# Reading a minibinder's interface with a Flavobacteriales PsbP domain

The binder covers a surface of strands, loops and short helical stretches on a PsbP C-terminal domain-containing protein from Flavobacteriales, where oily and aromatic side chains lie among charged ones. Every structure and outcome here is a computed prediction, not a laboratory measurement.

Target sequence: MKKITIVFAVVFAQMFFGQRKMLALEINWPEEYEWEVVDKLDKDSIYVRKIIPKGENEKNPSITCQALAIKPPDIYKADFAIKKLKGLPEELTEELPPIKTTVLEKKEESDGFWELFKIENKYHYDYRQDIFQIYSELIYIRQKGNIIYRIYVLVKEKSLSEEFVKKWSKVFKESRLVNE

Starting binder, 76 residues: MTFVELLEKYMAEGKPFTKEQYRELFEALKKVLRSGTKEEKEAALDAVVKAIISGAPSNFSFLQFLLDNLLSALRD

Predicted structure:
Amino acid sequence: MKKITIVFAVVFAQMFFGQRKMLALEINWPEEYEWEVVDKLDKDSIYVRKIIPKGENEKNPSITCQALAIKPPDIYKADFAIKKLKGLPEELTEELPPIKTTVLEKKEESDGFWELFKIENKYHYDYRQDIFQIYSELIYIRQKGNIIYRIYVLVKEKSLSEEFVKKWSKVFKESRLVNE
Amino acid sequence: MTFVELLEKYMAEGKPFTKEQYRELFEALKKVLRSGTKEEKEAALDAVVKAIISGAPSNFSFLQFLLDNLLSALRD
Repeated sequence: MKKITIVFAVVFAQMFFGQRKMLALEINWPEEYEWEVVDKLDKDSIYVRKIIPKGENEKNPSITCQALAIKPPDIYKADFAIKKLKGLPEELTEELPPIKTTVLEKKEESDGFWELFKIENKYHYDYRQDIFQIYSELIYIRQKGNIIYRIYVLVKEKSLSEEFVKKWSKVFKESRLVNE
Repeated sequence: MTFVELLEKYMAEGKPFTKEQYRELFEALKKVLRSGTKEEKEAALDAVVKAIISGAPSNFSFLQFLLDNLLSALRD
């Protein structure tokens, strides 16, 4: 079976010796999908890739994954940096049901910090139809040095099953930082 | 005021957006998404990227929402 790895590389201004180091996050996306990259962003301090199952409508996919890497202007403690990227749900309309955010797991490591959480009953705006659609997502935030990674999987469901959370948590936690 | 002008103004205040500010930004975003030129959409994207990187933590869920919509619109 062919593994599809989405590699996120951030290029930073160099040490005194002018050497460039690239640090990528290797994610082994589940093989029951053939993934296609639908959005890219490559800028000095931010890197984004979004993938969906190949052959699905880009405007209404059944499942979406995104990986984001940023280099904030200042290095902060892992907890502070995670709070900046974790985001609390804040919605634009008062008539929608409340969003539910659940922290599932946190861990400090020798070279960083990570947190796993889910957001359920989340509203996404479709500007073409002028409607809100309901999604749930599992999010993994990880810090290594001054780079923050935020990875999510998003599905059109009001909540995430335990099976879904267990499967995707394993995928994210088994991701590896590699040089590229 | 344009979407970019509003976002930069409210980000400079350094605190969570009020409900009225969210609504104002959202209405301005809709105009950019539906009738903005490619250049206007790219300028909006640049402003959102700057906001994300500069650390607007209390607003990140909204900033991610802005980013996703602008990337989708620029793909079209």

Edits always refer to the binder. Each variant is made from, and compared with, the best design so far, called the template.

## Helix 2 and its neighbours

How do p.Leu33Gln, p.Asp46Asn and p.Phe62Trp change affinity? Leu33 (helix 2) rests on target Tyr127, Asp46 (helix 3) forms a salt bridge with target Lys43, and Phe62 (helix 4) grazes target Leu92. They probably lower it. Trp62 reaches target Pro89 and Leu92, and Gln33 still meets Tyr127, but neutral Asn46 gives up the salt bridge, which may outweigh the added packing.

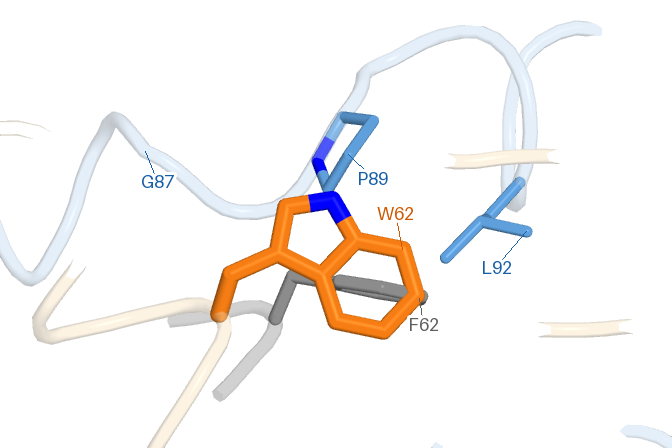
The p.Phe62Trp edit near target Gly87, Pro89 and Leu92, with the old side chain gray, the new one orange and target residues blue. Only one of the repeated predictions is pictured each time, with dashes for its possible hydrogen bonds; a bond that most other predictions lack is treated as absent in the text.

Would p.Arg23Asp, p.Leu33Phe and p.Ile53Ser give a firmer hold? Arg23 (helix 2) pairs with target Glu94, Leu33 touches target Tyr127, and Ile53 (helix 3) lies against target Ser45 and Ile46. No, the predicted hold is far weaker. No reliable bound arrangement emerges. An acid facing Glu94 and the loss of an oily contact are both plausible causes.

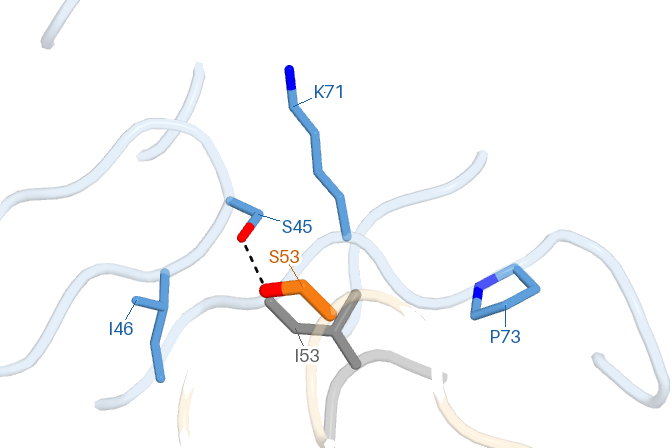
The p.Ile53Ser edit near target Ser45, Ile46, Lys71 and Pro73.

What is the binding outcome of p.Phe60Leu, in helix 4, where the ring meets target Leu85 and Arg150? Predicted binding is impaired. Leu60 only brushes target Tyr76 and Ala81. This lone edit suggests that the site needs the reach and flat face of a ring, which can lie against both leucine and arginine.

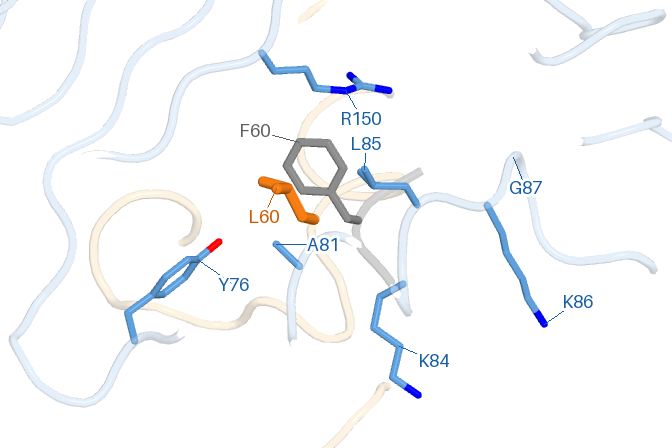
The p.Phe60Leu edit with target Tyr76, Ala81, Leu85 and Arg150 among the surrounding residues.

If p.Lys30Leu, p.Asp46Glu and p.Phe62Trp were the only differences, would binding stay the same? Lys30 (helix 2) lies along target Tyr125 and pairs with target Asp130, Asp46 pairs with target Lys43, and Phe62 skims target Leu92. No, predicted binding drops sharply. The variant has no dependable placement. Leucine cannot replace lysine's charge, though any of the edits could contribute.

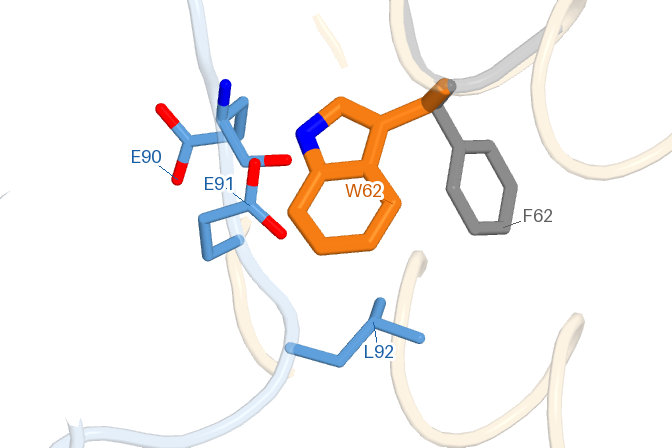
The p.Phe62Trp edit near target Glu90, Glu91 and Leu92, with the variant laid onto the earlier design's pose.

## Helices 3 and 4

How does p.Ser54Asn affect affinity, given that this helix 3 serine has no lasting target contact? It probably leaves it about unchanged. Asn54 just reaches target Pro73, so the position seems peripheral. Binder Arg23 loses its salt bridge to target Glu94 without evident cost.

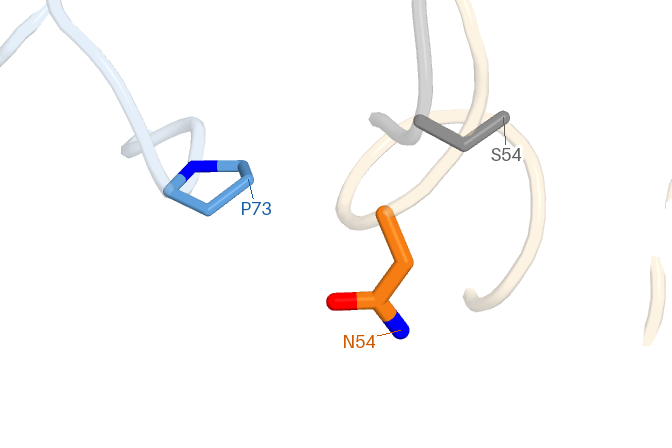
The p.Ser54Asn edit beside target Pro73.

Would the binder grip more firmly with p.Leu45Val, p.Val49Lys and p.Phe65Leu? In helix 3, Leu45 grazes target Leu41 and Val49 sits against target Lys43 and Ile46; Phe65 (helix 4) contacts target Leu92 and Tyr125. No, far less firmly in the prediction. The complex cannot be modelled with confidence. A lysine beside Lys43 might be repelled, but the two smaller side chains could also cost packing.

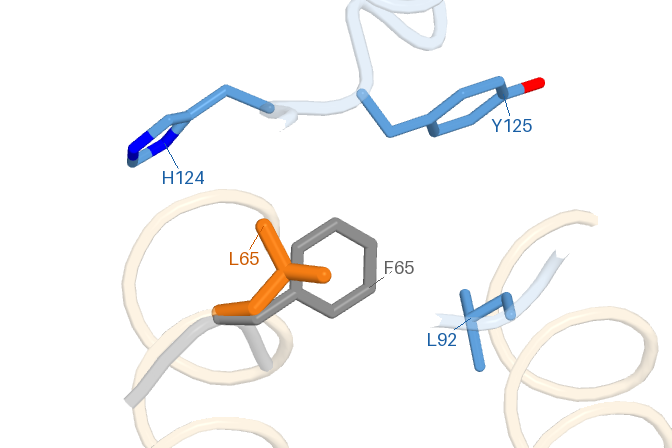
The p.Phe65Leu edit near target Leu92, His124 and Tyr125, with the variant laid onto the earlier design's pose.

What becomes of binding with p.Val49Ala, p.Ser61Asp and p.Asp68Asn? Val49 touches target Lys43 and Ile46. In helix 4, Ser61 skims target Gly87 and Leu88, while Asp68 pairs with target Lys50 and hydrogen-bonds to target Gln66. Predicted binding improves, and this variant becomes the template. Ala49 keeps both contacts, and Asn68 keeps the hydrogen bond without the salt bridge. Asp61 settles against target Leu85 and bonds to the backbone of Gly87. Securing that loop may help, although no edit can be credited alone.

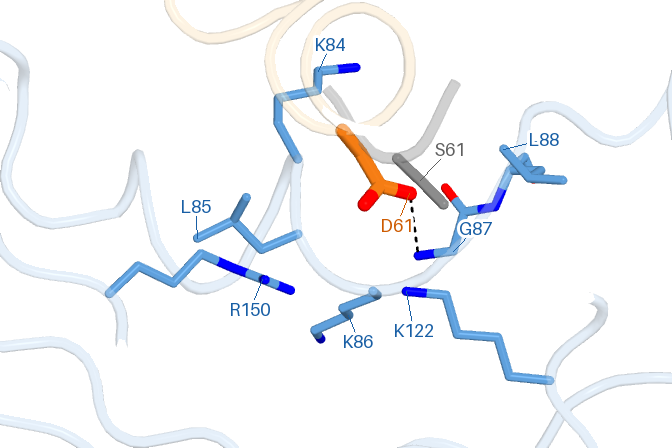
The p.Ser61Asp edit near target Leu85, Gly87, Leu88, Lys122 and Arg150.

## Helix 2 and the Ile46 patch

If p.Phe26Tyr were the only difference, would binding remain the same? This helix 2 ring nestles against target Leu92, Tyr125 and Phe132. No, it is predicted to decrease. Tyr26 keeps the first two partners but loses Phe132. The added hydroxyl probably fits poorly in this oily cluster.

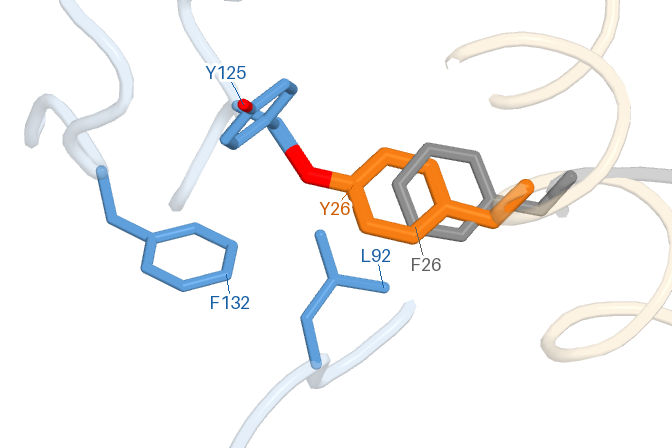
The p.Phe26Tyr edit among target Leu92, Tyr125 and Phe132.

What do p.Arg23Met, p.Lys30Arg and p.Phe62Met do to affinity? Arg23 now only brushes target Glu91, Leu92 and Glu94, Lys30 engages target Tyr125 and Asp130, and Phe62 rests on target Pro89 and Leu92. They probably lower it greatly. The binder shifts, none of the new residues holds a stable contact, and binder Phe26 leaves Leu92. Keeping a positive charge at position 30 is apparently not enough to preserve this combination.

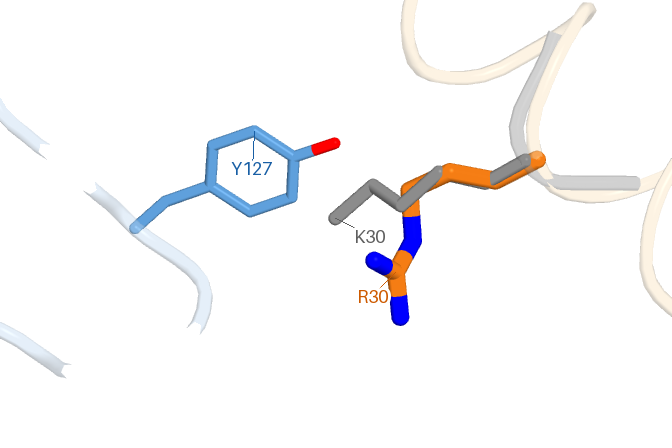
The p.Lys30Arg edit near target Tyr127, with the old binder laid onto the new pose.

Would p.Ile53Val, at the contact with target Ser45 and Ile46, tighten the hold? No, the predicted hold is about as firm as before. Valine touches the same pair, so isoleucine's extra carbon seems dispensable.

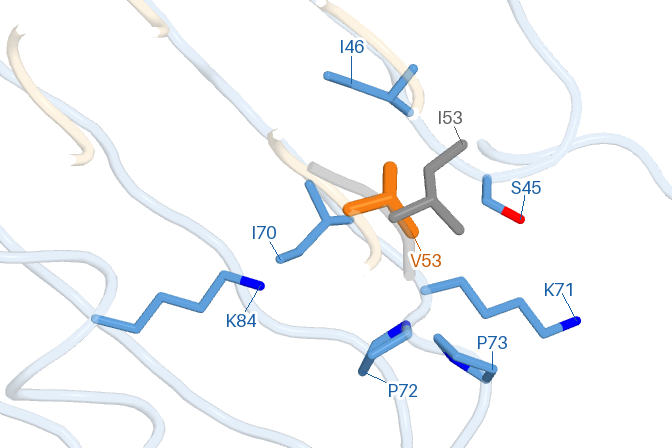
The p.Ile53Val edit near target Ser45, Ile46 and Ile70.

How does binding fare with p.Lys19Asn, p.Tyr22Ile and p.Leu33Phe, all in helix 2? Lys19 meets target Glu91 and pairs with Glu94, Tyr22 covers target Pro89 and Glu91, and Leu33 touches target Tyr125 and Tyr127. Predicted binding is severely impaired. Asn19 disengages, Ile22 retains only Pro89, and Phe33 only Tyr127. Binder Arg34 also loses target Tyr125 and Asp130, suggesting that the helix loosens at both ends.

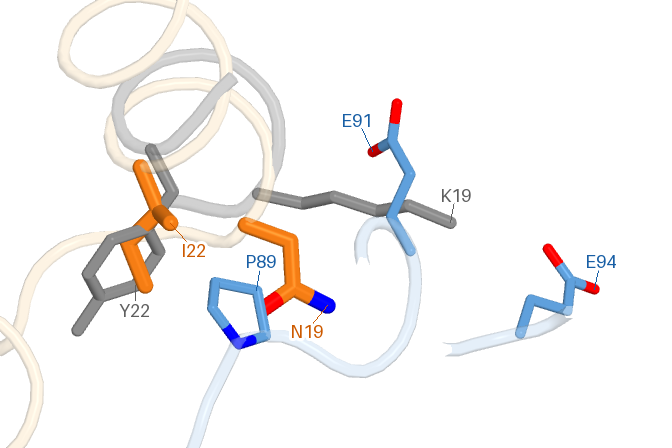
The p.Tyr22Ile and p.Lys19Asn edits near target Pro89, Glu91 and Glu94.

## Helix 4 and the flanking contacts

Would binding stay the same with only p.Pro57Asn, p.Asp61Ser and p.Leu71Arg? Loop residue Pro57 touches target Tyr76 and Phe80, Asp61 bonds to the target's Gly87 backbone, and Leu71 (helix 4) leans on target Asp39. No, it is expected to fall steeply. No trustworthy bound structure results. Losing proline's rigidity and aspartate's bond may both matter, and arginine's part is unknown.

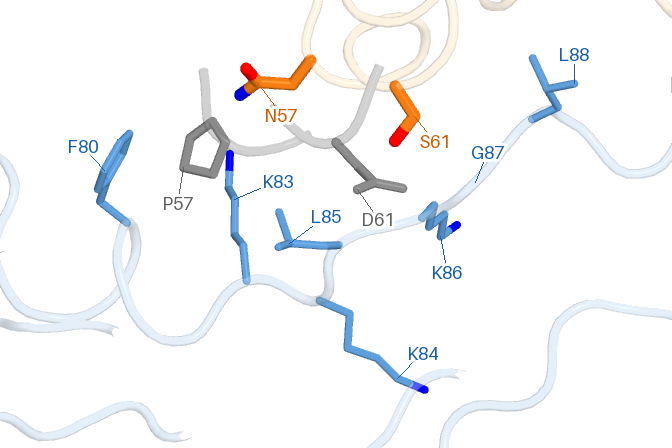
The p.Asp61Ser and p.Pro57Asn edits near target Phe80, Leu85 and Gly87.

How does p.Phe65Met change affinity, when the ring now lies against target Leu88 and Tyr125? It probably raises it, and the variant becomes the template. Met65 keeps both partners. Binder Asn59 gains a bond to the target's Gly87 backbone and contact with Pro89, while binder Phe60 reaches target Ile82; a few contacts elsewhere lapse. A long, flexible side chain may let this region seat more closely.

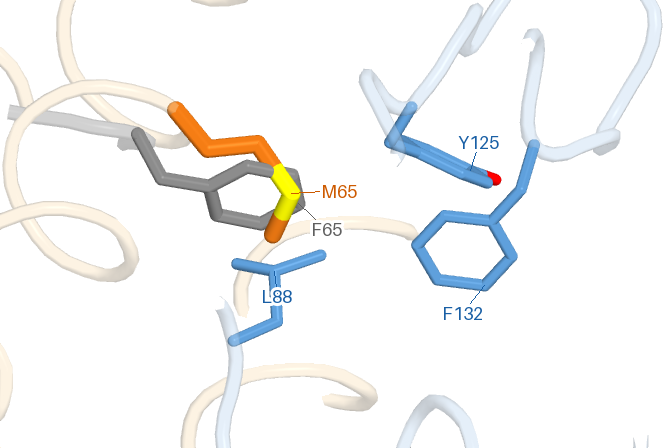
The p.Phe65Met edit near target Leu88, Tyr125 and Phe132.

Would p.Ile52Val, p.Ala56Pro and p.Ser72Ala make the grip firmer? Ile52 (helix 3) grazes target Ile46 and Ile70, loop residue Ala56 grazes target Ala81, and Ser72 (helix 4) hydrogen-bonds to target Arg128. No, the predicted grip is weaker. Val52 rests on Ile46, but Pro56 has no lasting partner and Ala72 cannot make the bond. Binder Asn59 loses target Gly87 and Pro89, perhaps because proline reshapes the binder's loop.

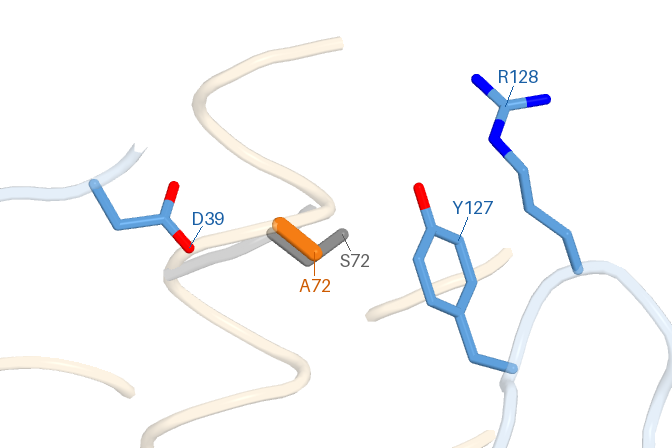
The p.Ser72Ala edit near target Asp39, Tyr127 and Arg128.

What outcome follows p.Phe26Trp, p.Lys30Ile and p.Asp76Met? Phe26 contacts target Leu92, Tyr125 and Phe132, and Lys30 contacts target Tyr125 and Asp130. Terminal Asp76 hydrogen-bonds to target Tyr127 and pairs with Arg128. Predicted binding is heavily impaired. Trp26 misses Phe132, as tyrosine did, Ile30 keeps only Tyr125, and Met76 lets go. Two salt bridges vanish with the charges, which likely adds to the cost.

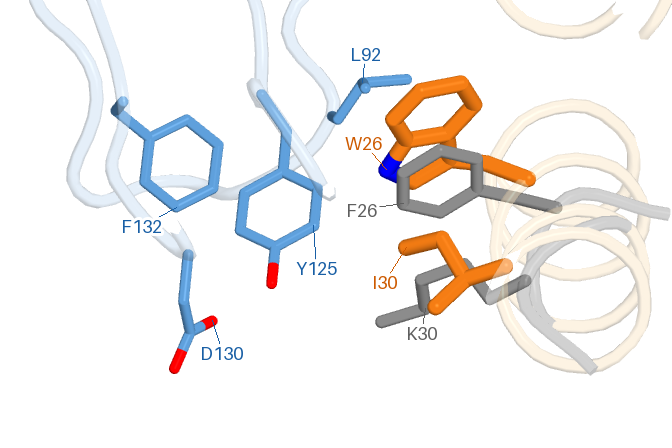
The p.Phe26Trp and p.Lys30Ile edits near target Leu92, Tyr125, Asp130 and Phe132.

With p.Leu33Val, p.Ile53Val and p.Ser72Ala as the only differences, would binding remain the same? Leu33 touches target Tyr127, Ile53 meets target Ser45 and Ile46, and Ser72 bonds to target Arg128. Yes, predicted binding is about the same. Both valines keep their partners, Val53 adds target Ile70, and Ala72 makes only glancing contacts. Serine's bond seems expendable, pointing to position 52 or 56 for the earlier loss involving p.Ser72Ala.

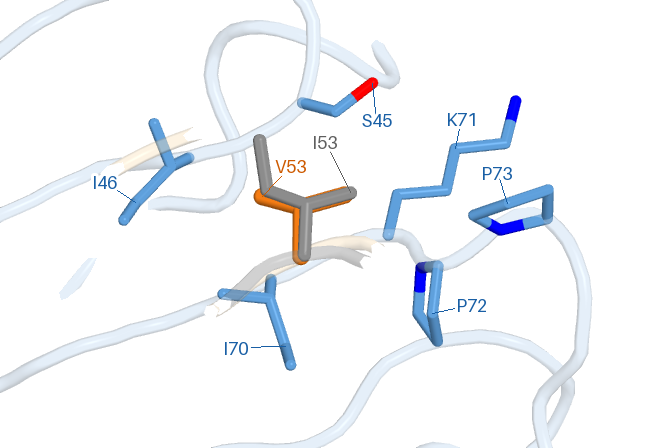
The p.Ile53Val edit beside target Ser45, Ile46 and Ile70.

## The whole interface

The best design carries p.Val49Ala, p.Ser61Asp, p.Phe65Met and p.Asp68Asn. Its interface is modelled with confidence, and its predicted binding is far better than the starting binder's.

Final binder: MTFVELLEKYMAEGKPFTKEQYRELFEALKKVLRSGTKEEKEAALDAVAKAIISGAPSNFDFLQMLLNNLLSALRD

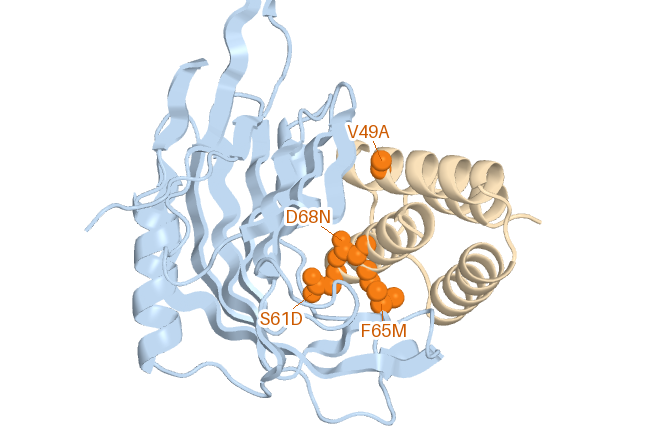
The final complex, with the target pale blue, the binder pale orange and side chains that differ from the start as orange spheres.

The predictions favor an oily core with closely fitted side chains. Single edits give the clearest evidence: phenylalanine at binder position 26 for target Leu92, Tyr125 and Phe132, phenylalanine at 60 for target Ile82 and Arg150, and flexible methionine at 65 for target Leu88 and Tyr125.

Around that core they favor matched polar groups, though this evidence comes from combined edits and modelled contacts. Binder Asp61 bonds to the target's Gly87 backbone and pairs with Lys122 and Arg150, while binder Asn68 bonds to target Gln66 and Tyr152. Binder Lys30 and Asp76 pair with target Asp130 and Arg128, respectively. Small oily side chains appear sufficient at binder positions 33, 49 and 53, and positions 54 and 72 look tolerant.

The predictions argue against enlarging the ring at 26 or replacing the ring at 60 with leucine. More tentatively, they discourage placing like charges face to face, stripping several salt bridges at once, or moving prolines into or out of the loop before helix 4.